# Fitting a nanobody to a HicB antitoxin

A methionine lies among leucines and an isoleucine on a helix of the target, a HicB family antitoxin from a Chitinophaga type II toxin-antitoxin system. The binder is a 116-residue nanobody. Every structure here is a computed model, and every binding outcome is a prediction rather than a measurement.

Target sequence: MERFSFDLPAKDYCPVKIQGYTFEDDQGCFHAHLPGLDLTGYGASRREAKDCLEVVLRAYFKDMLEKGLLEEDLAVRGWTFGDELIWPPLDDNTGLEDMLELIKSGSPVRGFTCTLDMPQPQAYVS

Starting nanobody: QVQLVESGGGLVQPGGRLRLSCAASGFTDNILLMQWYRQSPGTERELVAAIFMFGRFTDYGDSVKGRFTISRDNAKTTVYLEMNSLKPEDTATYYCSAYKDDRYYWGRGTQVTVSS

Co-folded model of the target and the binder:
């Protein structure tokens, strides 16, 4: 299981387990995608694509925390907030239709889980 | 040991209902997609329904759209097929399938017979 931890200026973090997948496109490029955040890393292998994805994630959270926009942007992406501090979107899965078509066509798709150390919803307010 | 166990098949009259279950066990990490297929003697297996084990996307074969519903319980790694308005043409062996790490895994199947 992968874990993405970011050394960012946040007061606290909440681990969130999310689902992603990797696939190879028709140009031979590998993608690592997180549907819950609609973020993608690319590379010459599944490992390289995941490494790229970690860089993309760090950049996204750094930018959102610096702007004080993380909670707002996650809400736009369909995340909901409850007793478990942050949830991935429950109903925004447009990328999954494309993934099913890849699977049906015989393209190798691999799922992965990761733990994302999500900044606490109020970490960027103070 | 990886295992898929279907249950809930049986004999039902036309217009009736059944609910199939498929429990997955022995998988050490994430199943990406679970599916129901069916096969009648002398025919090829046909996709009935598919559900990703995350998110809310589902897909159905054309002949069952609007009559069958696939759902899941991720806490138990179990998928269900609710079959309504059953027709004699739905008579088949129903197989549960899991897609994980570019491989398909199959259950033993459960028989559904729709007959007056």
């Amino acid at each position: 299981m992968e874990r993405f931890s970011f050394d960012l200026p946040a007061k606290d973090y909440c681990p969130v387990k999310i689902q992603g997948y990797t696939f190879e496109d028709d140009q031979g490029c590998f993608h690592a995608h997180l549907p819950g955040l609609d973020l993608t890393g690319y590379g010459a292998s599944r490992r390289e694509a995941k490494d790229c994805l970690e860089v993309v994630l760090r950049a996204y959270f750094k930018d959102m925390l610096e702007k004080g926009l993380l909670e707002e942007d996650l809400a736009v992406r369909g995340w909901t907030f409850g007793d478990e501090l942050i949830w991935p979107p429950l109903d925004d899965n447009t990328g999954l239709e494309d993934m099913l078509e890849l699977i049906k066509s015989g393209s190798p798709v691999r799922g992965f889980t990761c733990t994302l150390d999500m900044p606490q919803p109020q970490a960027y307010v103070s | 040991q990886v295992q898929l166990v279907e249950s809930g098949g049986g004999l039902v009259q036309p217009g009736g209902r059944l609910r199939l279950s498929c429990a997955a066990s022995g998988f050490t990490d994430n199943i990406l997609l679970m599916q129901w297929y069916r096969q009648s003697p002398g025919t090829e297996r046909e996709l009935v329904a598919a559900i990703f084990m995350f998110g809310r996307f589902t897909d159905y074969g054309d002949s069952v759209k609007g009559r069958f519903t696939i759902s899941r319980d991720n806490a138990k790694t179990t998928v269900y097929l609710e079959m309504n308005s059953l027709k004699p043409e739905d008579t088949a062996t129903y197989y549960c399938s899991a897609y994980k790490d570019d491989r398909y895994y199959w259950g033993r199947g459960t028989q559904v017979t729709v007959s007056s």

Numbering runs sequentially along each chain, with no antibody scheme. Swaps are always in the binder, and each variant is compared with the reference, the best design so far.

## CDR2 and the target helix

Problem: Is F54S a neutral change for binding?

Solution: No, it is predicted to be highly detrimental. Binder F54 in CDR2 packs against target Q19, L96 and M99, whereas the serine variant has no reliable pose. A small polar side chain probably leaves this largely greasy patch uncovered.

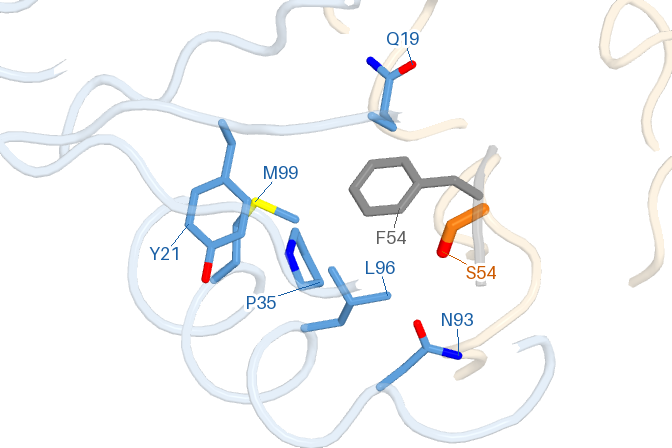
F54S, laid onto the earlier design's pose near target Q19, L96 and M99, with the old side chain gray, the new one orange and target residues blue. Here and below, any dashes link polar atoms that lie close in one sampled model; a bond that most other predictions lack is treated as absent in the text.

Problem: Does L33V+F54D hurt binding?

Solution: Yes, predicted binding falls sharply, and the model cannot place the binder with confidence. Binder L33 in CDR1 rests on target L100 and I103. Valine shortens that reach while aspartate brings charge to the patch under position 54, so either could be responsible.

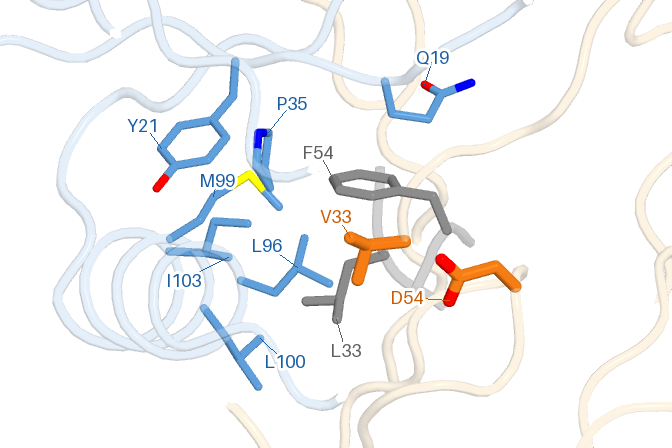
L33V+F54D beside target Q19, L96, M99, L100 and I103.

## CDR3 and the edges of the site

Problem: What does G55P+Y99H do to affinity?

Solution: It greatly reduces predicted affinity, leaving no dependable pose. Binder G55 only grazes target L90 and L96, but proline restricts the CDR2 backbone. Binder Y99 in CDR3 packs on target I103 and V109 and hydrogen-bonds to the V109 backbone, which the shorter histidine may not reach. The two effects cannot be separated here.

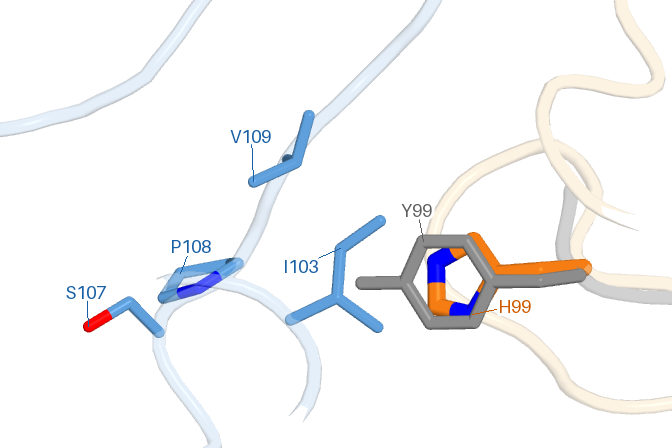
Y99H, laid onto the earlier design's pose near target I103 and V109.

Problem: Does D29E improve binding over the reference?

Solution: No, predicted binding is on a par. Neither acid at this CDR1 position keeps a steady contact with the target. Neighboring binder N30 loses its hydrogen bond to target T113 at no evident cost. The starting design remains the reference.

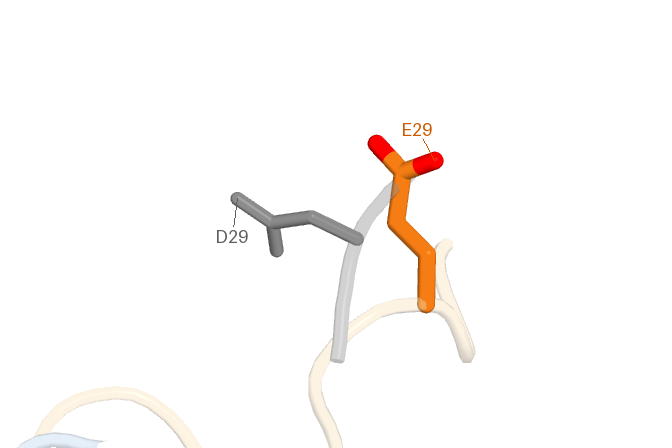
D29E, with no target residue close enough to be drawn.

Problem: Is D59Y+Y99H a stronger or weaker binder than the reference?

Solution: Much weaker, by prediction, and its pose is uncertain. Binder D59 in CDR2 touches target L100 and forms a salt bridge with target K104. Tyrosine cannot supply that charge, but binder Y99 changes too, so the blame is unassigned.

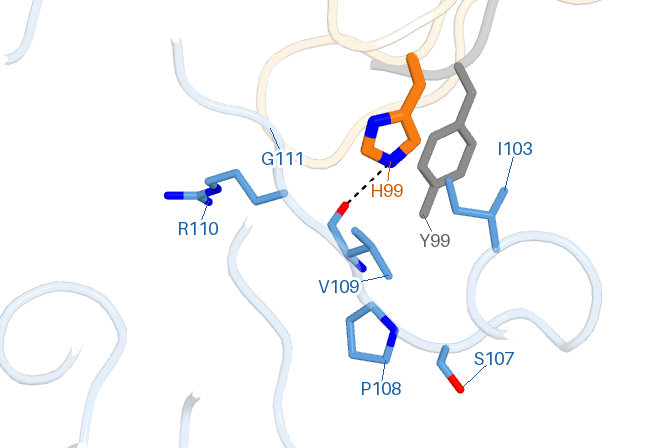
Y99H beside target I103, S107, P108 and V109.

Problem: Should we worry that D102P might wreck binding?

Solution: Yes, binding is predicted to worsen, and no convincing pose emerges. Binder D102 in CDR3 packs against target P108 and R110 and forms a salt bridge with the arginine. Proline removes the charge, but its rigid ring and missing backbone NH may matter more by disturbing the loop.

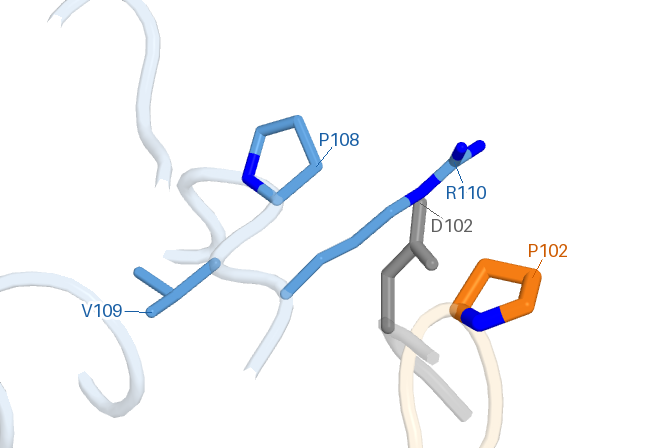
D102P beside target P108, V109 and R110.

## The hydrophobic face of the helix

Problem: Is L33F neutral as far as binding goes?

Solution: No, it is predicted to be detrimental. Binder L33 fits against target L100 and I103, while the phenylalanine variant finds no trustworthy pose. The ring is hydrophobic too, so its size or shape is the likelier problem.

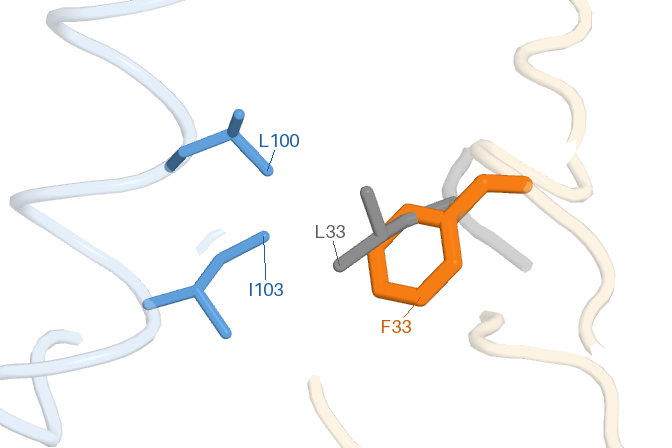
L33F beside target L100 and I103.

Problem: Does F52V hurt binding?

Solution: No, it is predicted to help, and this variant becomes the reference. Binder F52 in CDR2 covers target L96, M99 and L100; valine keeps the first two. Meanwhile binder N30 gains packing on target G111 and F112, and binder F54 reaches target P35. Removing bulk may let the neighboring residues settle closer.

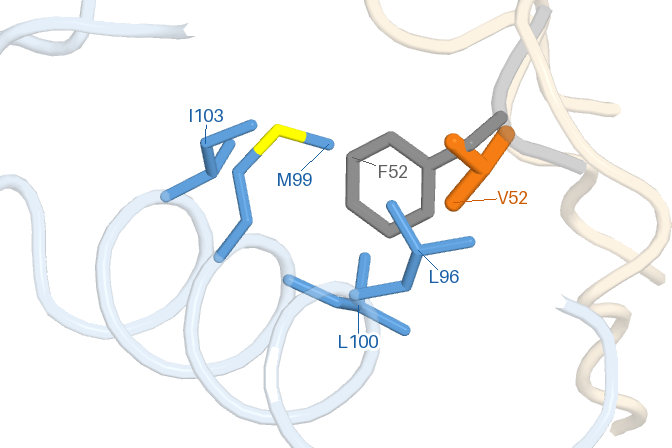
F52V beside target L96, M99 and L100.

Problem: What does F54I do to affinity?

Solution: It raises predicted affinity and joins F52V in the reference. Isoleucine keeps target Q19, L96 and M99 but gives up P35, and binder R56 gains contact with target L90. Given the serine and aspartate variants, this position appears to need hydrophobic bulk, though not an aromatic ring.

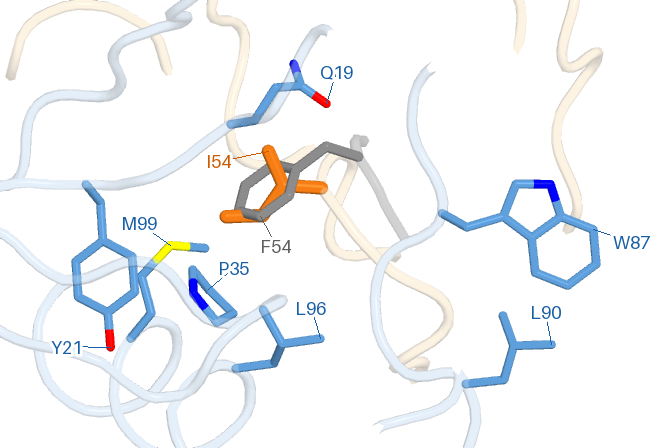
F54I beside target Q19, P35, L96 and M99.

Problem: Compared with the reference, does F57V+D102T bind better?

Solution: Yes, predicted binding improves, and both swaps are carried forward. In CDR2, binder V57 keeps target L96 and E97 but drops N93 and L100. Binder T102 stays on target P108 without the salt bridge to R110, so that bridge seems dispensable.

Binder R56 gains packing and a backbone-to-backbone hydrogen bond with target P89, while its packing on target L90 is lost, as is that of binder I54 on target M99. CDR2 may sit better against the target loop, but neither swap can be credited alone.

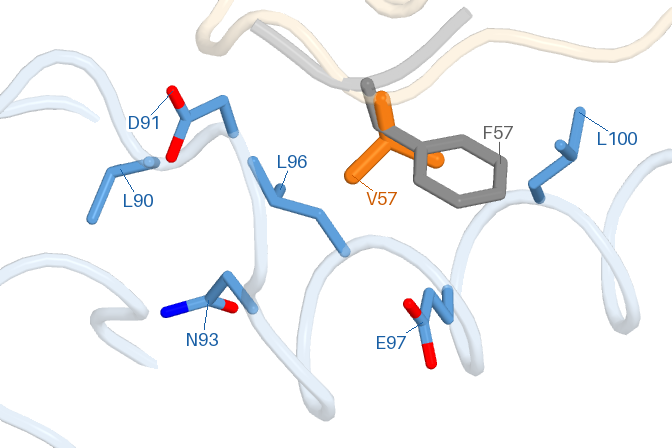
F57V beside target N93, L96, E97 and L100.

## CDR1 between helix and strand

Problem: Is L32E+D59E stronger or weaker than the reference?

Solution: It is predicted to be far weaker, with no settled pose. Binder L32 in CDR1 nestles among target M99, I103, V109, R110 and G111, where glutamate would probably bury a charge. D59E keeps its charge but lengthens the partner of target K104, and may also contribute.

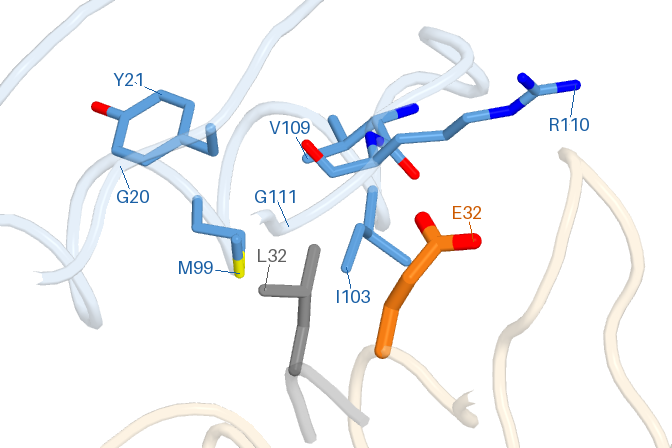
L32E beside target M99, I103, V109, R110 and G111.

Problem: Is there reason to fear L33F on the current reference?

Solution: Yes, binding is predicted to worsen greatly. Phenylalanine still packs on target L100 and I103, and binder V52 even gains target L100. These contacts do not explain the loss, although a poorly fitting ring would account for both L33F variants.

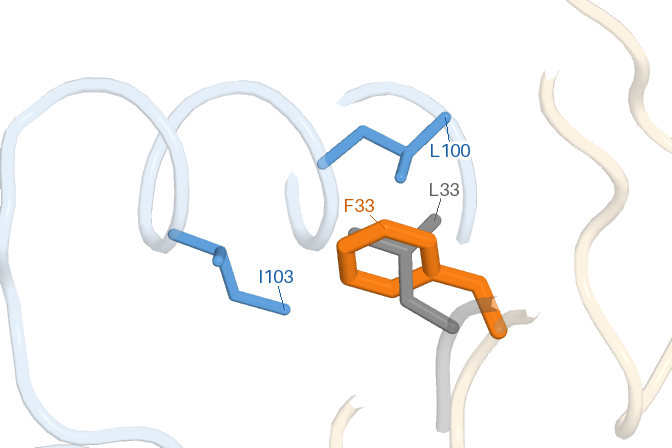
L33F beside target L100 and I103.

## CDR3 along the target loop and strand

Problem: Is D101Y a neutral swap?

Solution: No, it is predicted to be detrimental. In the reference, binder D101 in CDR3 forms a salt bridge with target R110. Tyrosine merely packs against the arginine, apparently a poor substitute for pairing opposite charges.

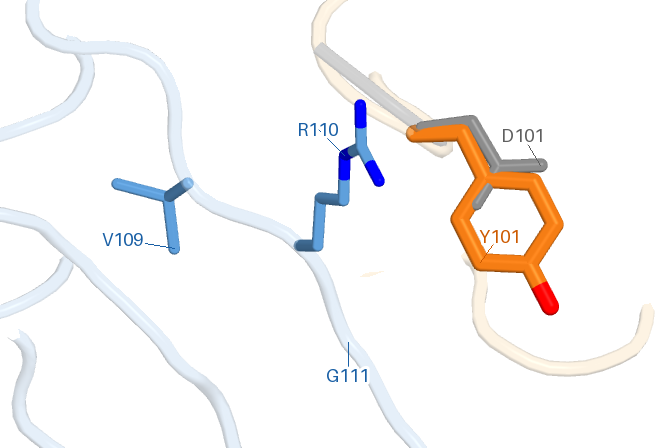
D101Y beside target V109, R110 and G111.

Problem: Does Y99H alone hurt binding?

Solution: Yes, it hurts predicted binding. Histidine keeps target I103 but loses both the packing on target V109 and the hydrogen bond to its backbone. Tyrosine's length and hydroxyl seem to matter, which may explain part of the decline in the earlier pairs containing Y99H.

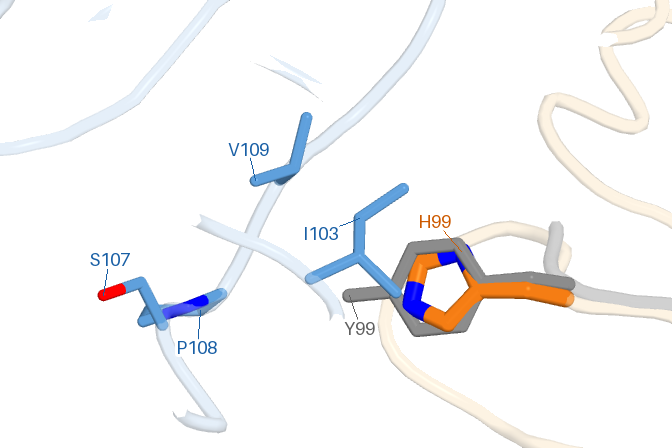
Y99H beside target I103, P108 and V109.

## The CDR2 turn and the CDR3 flank

Problem: What does V57I do to affinity?

Solution: It leaves predicted affinity about the same, so valine stays. Both side chains pack on target L96 and E97. Binder V52 gains target L100, and binder Y99 and T102 gain hydrogen bonds to the backbone of target S107 and V109, respectively. Binder R56 loses its backbone bond to target P89, perhaps offsetting those gains.

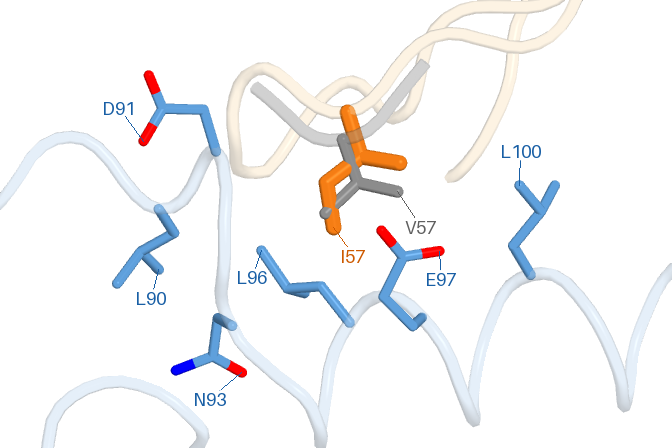
V57I beside target L96, E97 and L100.

Problem: Does Y99L+Y104G improve on the reference?

Solution: No, predicted binding declines steeply, and the binder cannot be placed reliably. Leucine lacks the hydroxyl for a hydrogen bond to the target V109 backbone. Binder Y104 only brushes target I103, but glycine there could loosen CDR3, so both swaps are suspects.

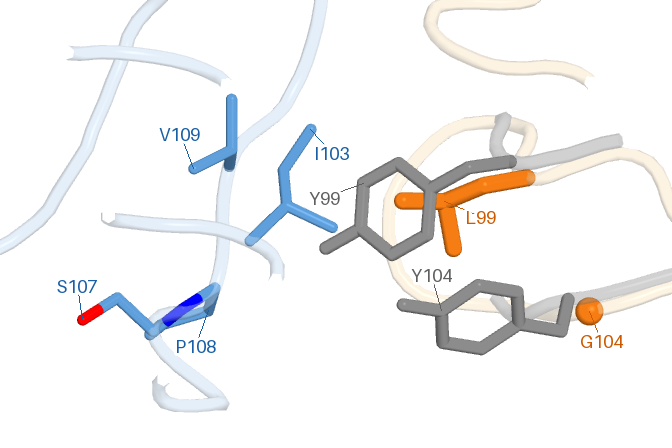
Y99L+Y104G beside target I103, S107, P108 and V109.

Problem: Is G55D a stronger or weaker binder than the reference?

Solution: Far weaker, in the prediction. Binder G55 skims target P89, L90 and L96. Aspartate packs on L96, but binder R56 loses its backbone hydrogen bonds to target P89 and L90 and its packing on target D91. A new backbone bond from binder T102 to target V109 does not compensate. Glycine probably permits a close turn that both aspartate and proline disrupt.

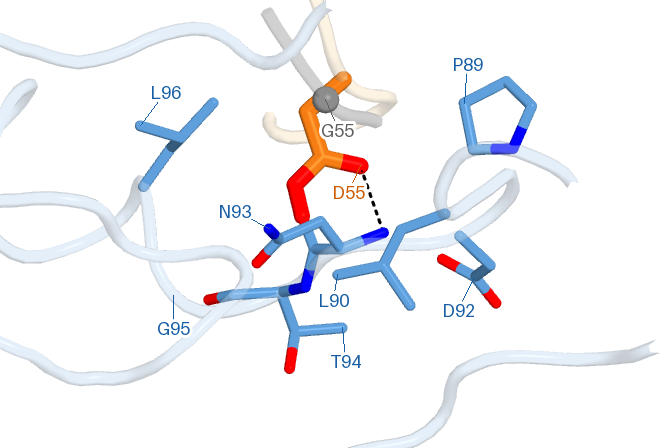
G55D beside target P89, L90 and L96.

Problem: Should we be concerned about D59F+D101S?

Solution: Yes, binding is predicted to become much worse, with no credible pose. The swaps remove the acids that pair binder 59 with target K104 and binder 101 with target R110. Losing both salt bridges is a plausible cause, though their shares are unknown.

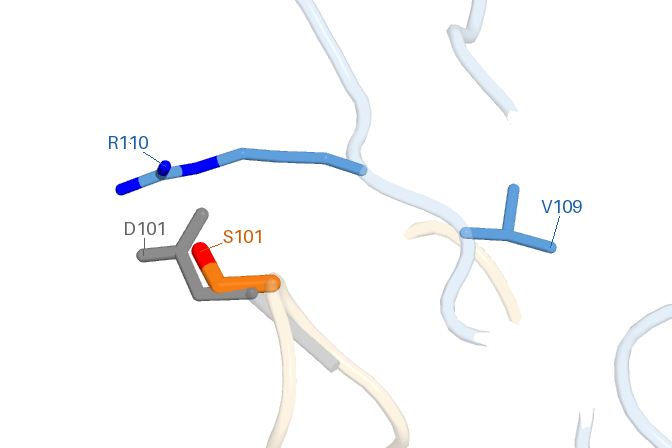
D101S, laid onto the earlier design's pose near target V109 and R110.

## The whole interface

The best design carries F52V+F54I+F57V+D102T. It is predicted to bind far better than the starting nanobody, and its interface is modelled with confidence.

Final sequence: QVQLVESGGGLVQPGGRLRLSCAASGFTDNILLMQWYRQSPGTERELVAAIVMIGRVTDYGDSVKGRFTISRDNAKTTVYLEMNSLKPEDTATYYCSAYKDTRYYWGRGTQVTVSS

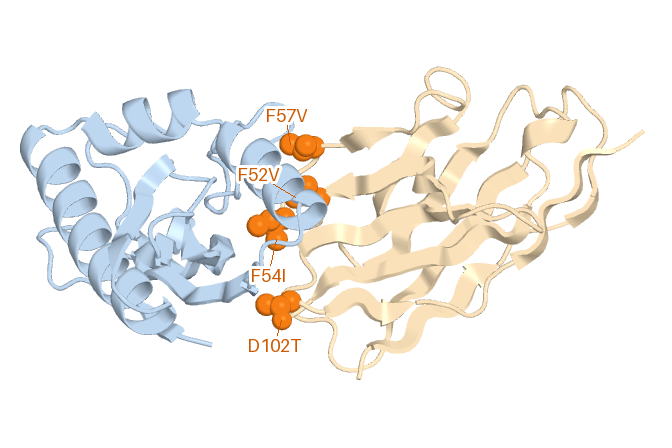
The final complex, with the target pale blue, the binder pale orange and side chains that differ from the start as orange spheres.

The predictions favor aliphatic side chains over the target's helical patch of L96, M99, L100 and I103. That means leucine at binder 32 and 33, valine at 52, isoleucine at 54, and valine or isoleucine at 57. They also favor glycine at binder 55, which appears to let the backbone of binder R56 pair with target P89 and L90.

Around this core, they favor tyrosine at binder 99 for the target V109 backbone and aspartate at binder 101 for target R110, while threonine at binder 102 can rest on target P108. Leucine at binder 32 and aspartate at binder 59, the partner of target K104, look worth keeping, though each is changed only alongside another swap.

The predictions argue against phenylalanine at binder 33, serine or charge at 54, aspartate at 55, histidine at 99, tyrosine at 101 and proline at 102. In these models, the target prefers compact hydrophobic side chains on its helix, with acids placed to meet the basic residues at the rim.